The antibody in this run covered a patch of short helices and connecting loops on 6-carboxy-5,6,7,8-tetrahydropterin synthase from Caldilineae. It was a mixed surface, with small hydrophobic residues lying among acidic side chains and an arginine.

Target sequence: MYTLAIRRSFIAQRLPAAGGREGGLRSHHYLAEFMLEGEGLDSNGYLVDFEDLGVQVEAVIDAFRDQTLDEIDAFAGLHPSIELFSRILCQRLDDLLYAPNVAAISIKLWEDEQAWAAYDLERA

Starting antibody Fv: VH: EVQLQQSGAELVKAGASVKLSCPASGLSITDFGMHWVKQRPEQGLEWIGRIFPEAGDIKFDPKFQGKATITADTSSNTAYLQLSSLTSEDTAVYYCARMAASEEDYWGQGTTLTVSS VL: DIQMTQSSSSFSVSLGDRVTITCKATEDVHGWLAWYQQKPGSAPRLLISGASTLRTGVPSRFSGSGSGKDYTLSITSLQTEDVATYYCQQYFKVPRTFGGGTKLEIK

All structures and effects described here were computed, and none was measured. Antibody residues carry HC or LC for the heavy or light chain and are numbered sequentially along each chain; residues without a prefix belong to the target. Each step tested one mutation against the reference, the best design up to that point.

## Step 1: LC K93S

LC Lys93, in CDR-L3, made a hydrogen bond to Gln67 and a salt bridge with Glu71. Changing it to serine reduced predicted binding. The variant had no reliable pose, so its contacts could not be read. Serine is uncharged and much shorter, and it probably could not replace either interaction. The starting design remained the reference.

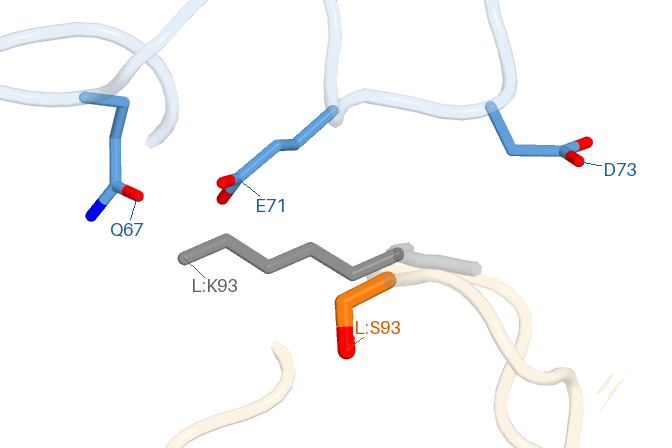
LC K93S laid onto the earlier design's pose near Gln67, Glu71 and Asp73, with the old side chain gray, the new one orange and the target's residues blue. Here and below, any dashes link polar atoms that lie close in one sampled model; a bond that most other predictions lack is treated as absent in the text.

## Step 2: LC H30N

In CDR-L1, LC His30 rested against Asp62 and Ala63, while its backbone hydrogen-bonded to Arg92. The asparagine variant came out behind in the prediction and was dropped. It could not be placed on the target with confidence. Asparagine can mimic some of histidine's hydrogen bonding, but it offers less surface, so the loss of the ring's packing is a plausible cause.

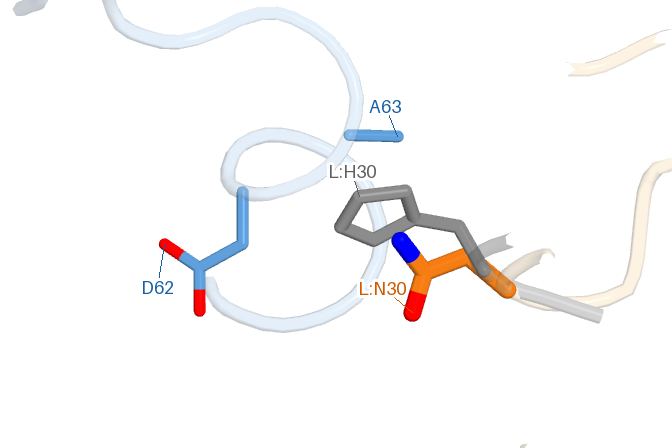
LC H30N beside target Asp62 and Ala63.

## Step 3: LC G31I

The next residue, LC Gly31, only grazed Arg92. Isoleucine here was predicted to be harmful, and the glycine stayed. With the pose uncertain, the reason is a guess: a side chain branched at the beta carbon may have crowded Arg92 or disfavored a loop conformation that glycine adopts easily.

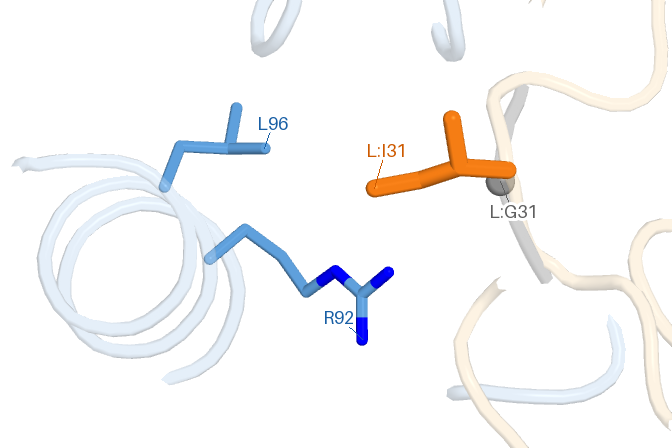
LC G31I with target Arg92 and Leu96.

## Step 4: LC K93I

This step replaced LC Lys93, the partner of Gln67 and Glu71, with isoleucine. The result was a poorer predicted binder, again without a trustworthy pose, and the reference did not change. Neither a small polar residue nor a hydrophobic one had substituted for lysine. That suggested the useful feature was its positive charge, held far enough out to reach Glu71.

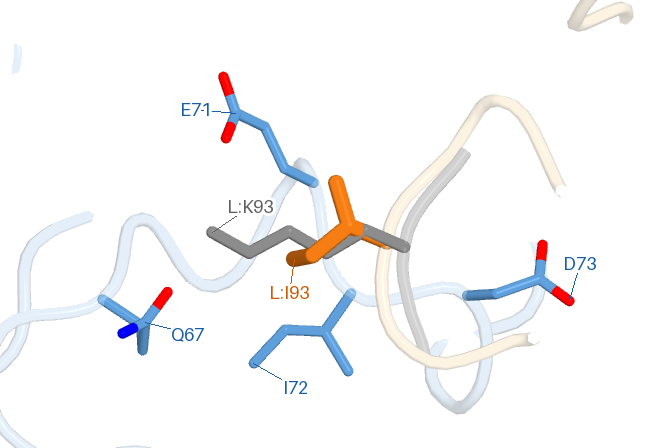
LC K93I near target Gln67, Glu71, Ile72 and Asp73.

## Step 5: HC F52I

HC Phe52, in CDR-H2, lay against Ala76 in a target loop. Its mutation to isoleucine was expected to reduce affinity and was not kept. The model settled on no convincing arrangement of the complex. Hydrophobic character alone was evidently insufficient, perhaps because a branched side chain fitted this loop less well than a flat ring.

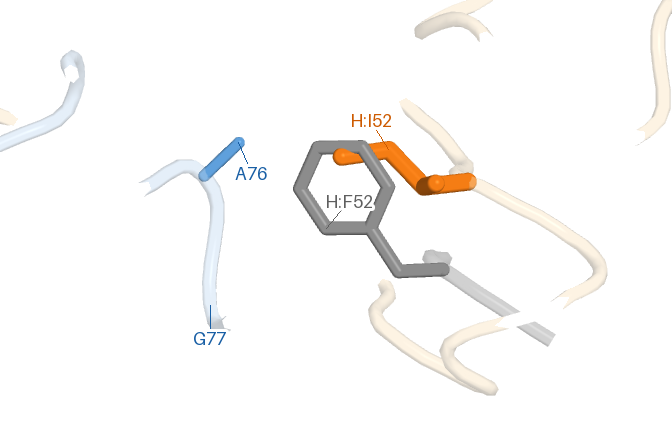
HC F52I next to target Ala76 and Gly77.

## Step 6: HC S102F

HC Ser102, in CDR-H3, had no consistent contact with the target. With phenylalanine in its place, predicted binding was improved, and this variant became the reference.

The new ring packed against Gln91, and elsewhere HC Arg50 gained a salt bridge with Asp73. The larger side chain probably bridged a gap to the helix carrying Gln91, whose methylene groups and flat amide can support an aromatic ring. The added salt bridge may have reflected a small adjustment in how the heavy chain sat.

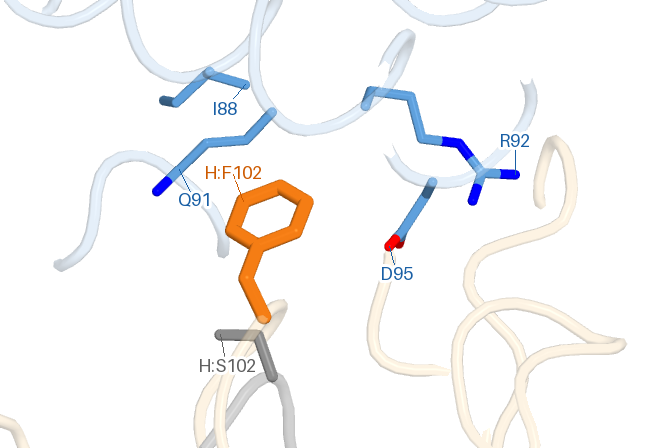
HC S102F with target Ile88, Gln91, Arg92 and Asp95.

## Step 7: LC F92W

LC Phe92, in CDR-L3, touched Ala63, Gln67 and Ile72, and its backbone formed a hydrogen bond with the backbone of Asp73. Enlarging it to tryptophan reduced predicted binding sharply, so it was discarded. No dependable pose emerged. A backbone-to-backbone bond requires the two chains to approach closely, and the wider indole may not have fitted at that distance.

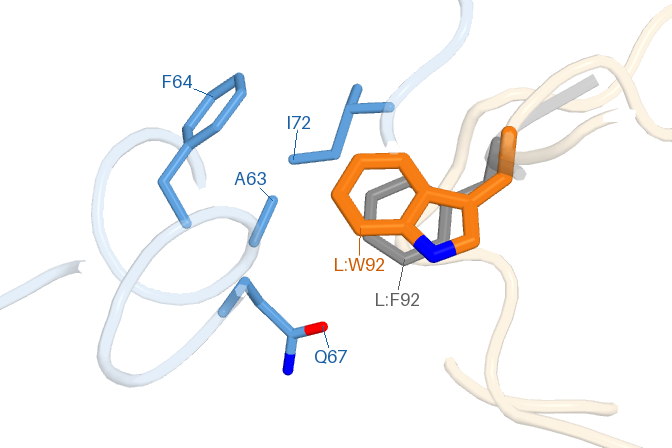
LC F92W among target Ala63, Phe64, Gln67 and Ile72.

## Step 8: LC W32S

LC Trp32 of CDR-L1, which packed against Phe64 and Ala74, was changed to serine. This variant came out far behind in the prediction, and the tryptophan was retained. The position of the antibody became uncertain. Serine could cover little of the hydrophobic surface that the indole had buried, so the mutation most likely left a cavity in the interface.

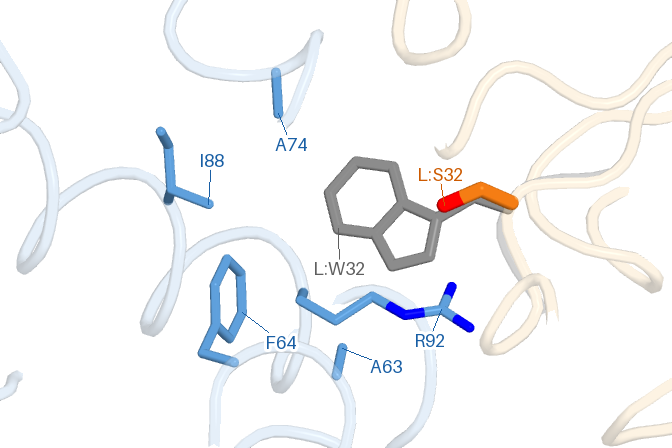
LC W32S laid onto the earlier design's pose, with target Ala63, Phe64, Ala74, Ile88 and Arg92.

## Step 9: HC F52K

HC Phe52, still resting on Ala76, was next exchanged for lysine. The mutation was predicted to be very harmful and was set aside. There was no credible pose to inspect. The stretch from Ala76 to Leu78 has no acidic side chain, so lysine may have given up the ring's packing while bringing in a charge with no good partner.

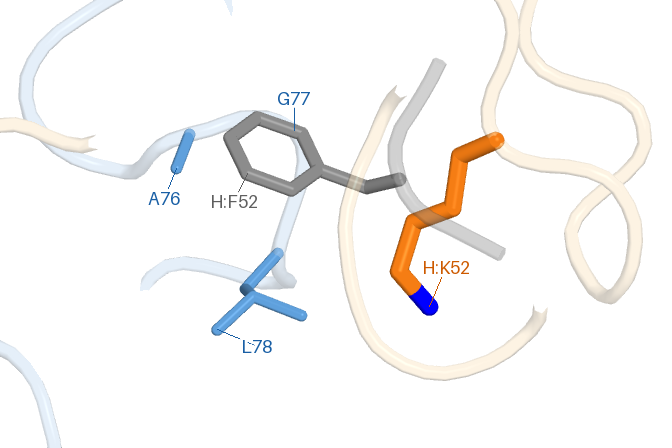
HC F52K near target Ala76, Gly77 and Leu78.

## Step 10: LC F92T

Threonine was tried in place of LC Phe92, which contacted Ala63, Gln67 and Ile72 and shared a backbone hydrogen bond with Asp73. It gave a much poorer predicted binder, leaving the reference as it was. The complex could not be modelled with confidence. Threonine was probably too small to span those residues. Together with the tryptophan result, this pointed to a site closely matched to a phenyl ring.

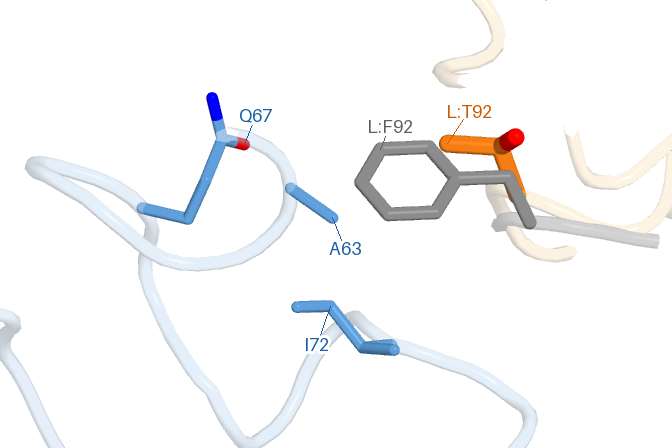
LC F92T laid onto the earlier design's pose, beside target Ala63, Gln67 and Ile72.

## Step 11: HC F52N

Here HC Phe52, with its single packing contact to Ala76, became asparagine. The change was expected to enhance affinity, and it was carried forward with HC S102F.

HC Asn52 formed a hydrogen bond to the backbone of Ala76, while HC Arg50 now packed against that alanine. A loop of alanine and glycine offers little side-chain surface but leaves its backbone accessible, which probably suited a short, neutral amide. This reading also fits the other substitutions: isoleucine has no side-chain group for hydrogen bonding, and lysine is longer and charged.

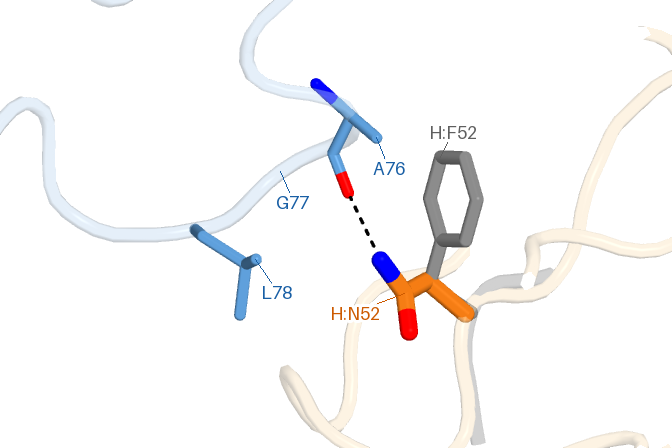
HC F52N at the target loop of Ala76, Gly77 and Leu78.

## Step 12: HC A101L

HC Ala101, in CDR-H3, made no persistent contact with the target. The leucine variant came out ahead in the prediction and took over as the reference, with both earlier heavy-chain mutations retained.

HC Leu101 reached Ala74, and HC Glu54 picked up a packing contact with Leu78. Leucine likely filled space that alanine had left open, burying more of the methyl group of Ala74. How much the more distant contact contributed was unclear.

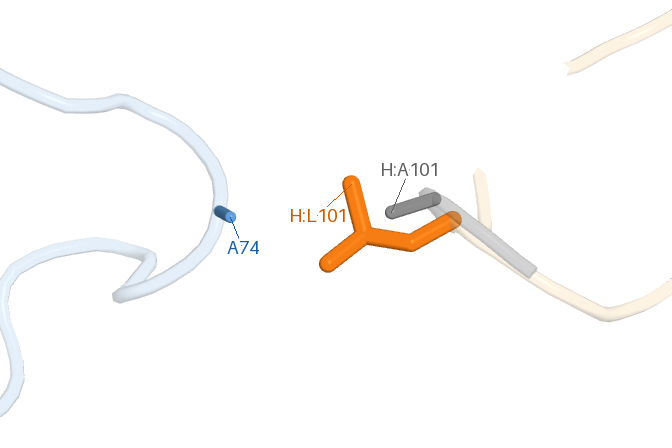
HC A101L beside target Ala74.

## Step 13: LC H30Y

LC His30, at this point packed against Asp62 and Ala63, was mutated to tyrosine. Predicted binding was essentially unchanged, so the reference kept its histidine.

LC Tyr30 touched the same two residues. The close approach of two negative charges, LC Asp28 and target Asp62, disappeared without a clear net benefit. Since tyrosine was tolerated and asparagine had not been in the starting design, a flat aromatic ring seemed to be what mattered here.

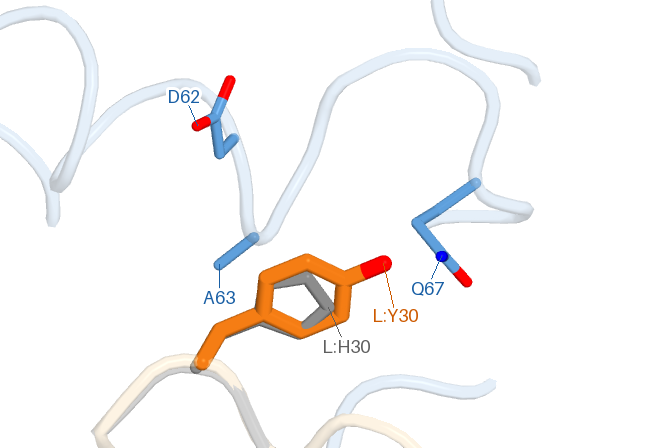
LC H30Y with target Asp62, Ala63 and Gln67.

## Step 14: HC F102P

HC Phe102, which by now lay against both Gln91 and Arg92, was replaced with proline. This was expected to reduce affinity greatly and was not adopted.

HC Pro102 still touched Gln91 but no longer Arg92. The contact between HC Leu101 and Ala74 was also lost, as was a hydrogen bond from the backbone of LC Gly50 to Arg92. Proline is smaller and restricts the backbone, so it probably reshaped CDR-H3 as well as removing the aromatic surface.

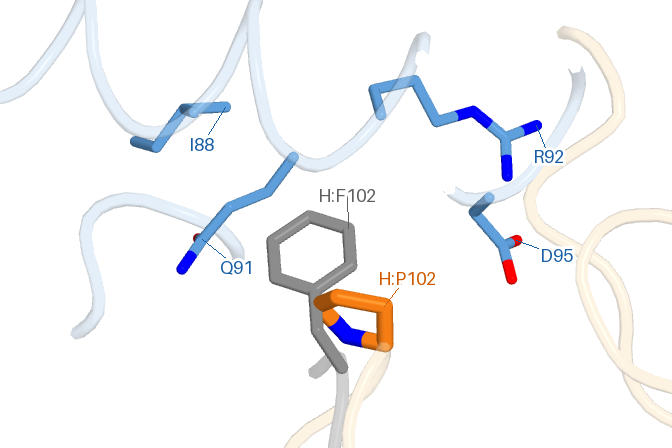
HC F102P near target Ile88, Gln91, Arg92 and Asp95.

## Step 15: LC G50L

LC Gly50, in CDR-L2, used its backbone to hydrogen-bond to Arg92. Introducing leucine reduced predicted binding by a wide margin, and the reference stood.

LC Leu50 packed against Arg92 and Asp95, but the hydrogen bond at this position was gone, along with one that the backbone of LC Gly31 had been making to Arg92. The added bulk seemed to displace the arginine from its backbone partners. Hydrophobic contact with two charged residues was apparently poor compensation.

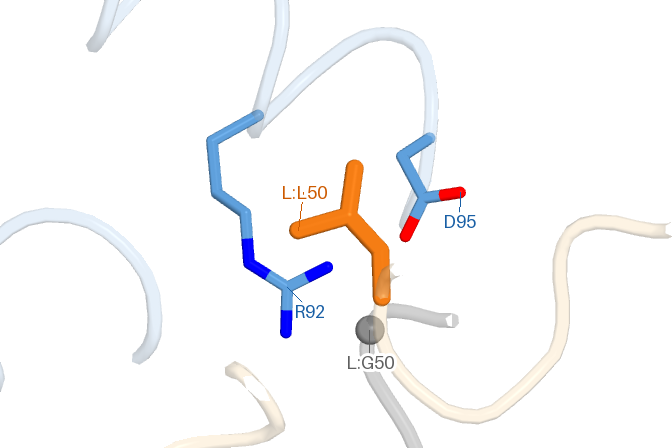
LC G50L against target Arg92 and Asp95.

## The best design and what the target favors

The best design was the one from step 12, carrying HC F52N, HC A101L and HC S102F with the original light chain. It was a far better predicted binder than the starting antibody, and its interface was modelled with confidence.

Final sequence: VH: EVQLQQSGAELVKAGASVKLSCPASGLSITDFGMHWVKQRPEQGLEWIGRINPEAGDIKFDPKFQGKATITADTSSNTAYLQLSSLTSEDTAVYYCARMALFEEDYWGQGTTLTVSS VL: DIQMTQSSSSFSVSLGDRVTITCKATEDVHGWLAWYQQKPGSAPRLLISGASTLRTGVPSRFSGSGSGKDYTLSITSLQTEDVATYYCQQYFKVPRTFGGGTKLEIK

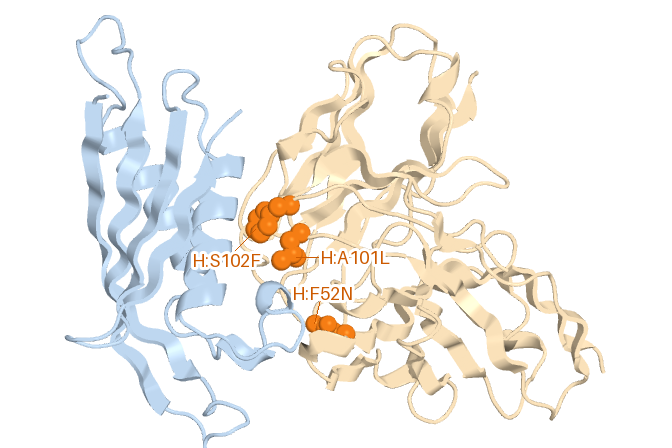
The whole final complex, with the target pale blue, the antibody pale orange and the side chains that differ from the start as orange spheres.

The predictions favored an interface anchored by light-chain aromatics: LC Trp32 against Phe64, Ala74, Ile88 and Arg92, LC Phe92 against Ala63 and Ile72, and histidine or tyrosine at LC 30 over Asp62 and Ala63. Positive side chains met the neighboring acids, with LC Lys93 at Glu71 and both LC Arg96 and HC Arg50 at Asp73, although only the lysine was tested. In the heavy chain, the predictions preferred a short neutral amide at HC 52 for the backbone of Ala76, leucine at HC 101 for Ala74, and phenylalanine at HC 102 for Gln91 and Arg92.

They argued against shrinking the aromatic anchors, enlarging LC Phe92, removing the charge at LC 93, placing isoleucine or lysine at HC 52, and putting proline at HC 102. They also favored keeping bulky side chains off LC Gly31 and LC Gly50, leaving room for Arg92 to hydrogen-bond to the antibody backbone.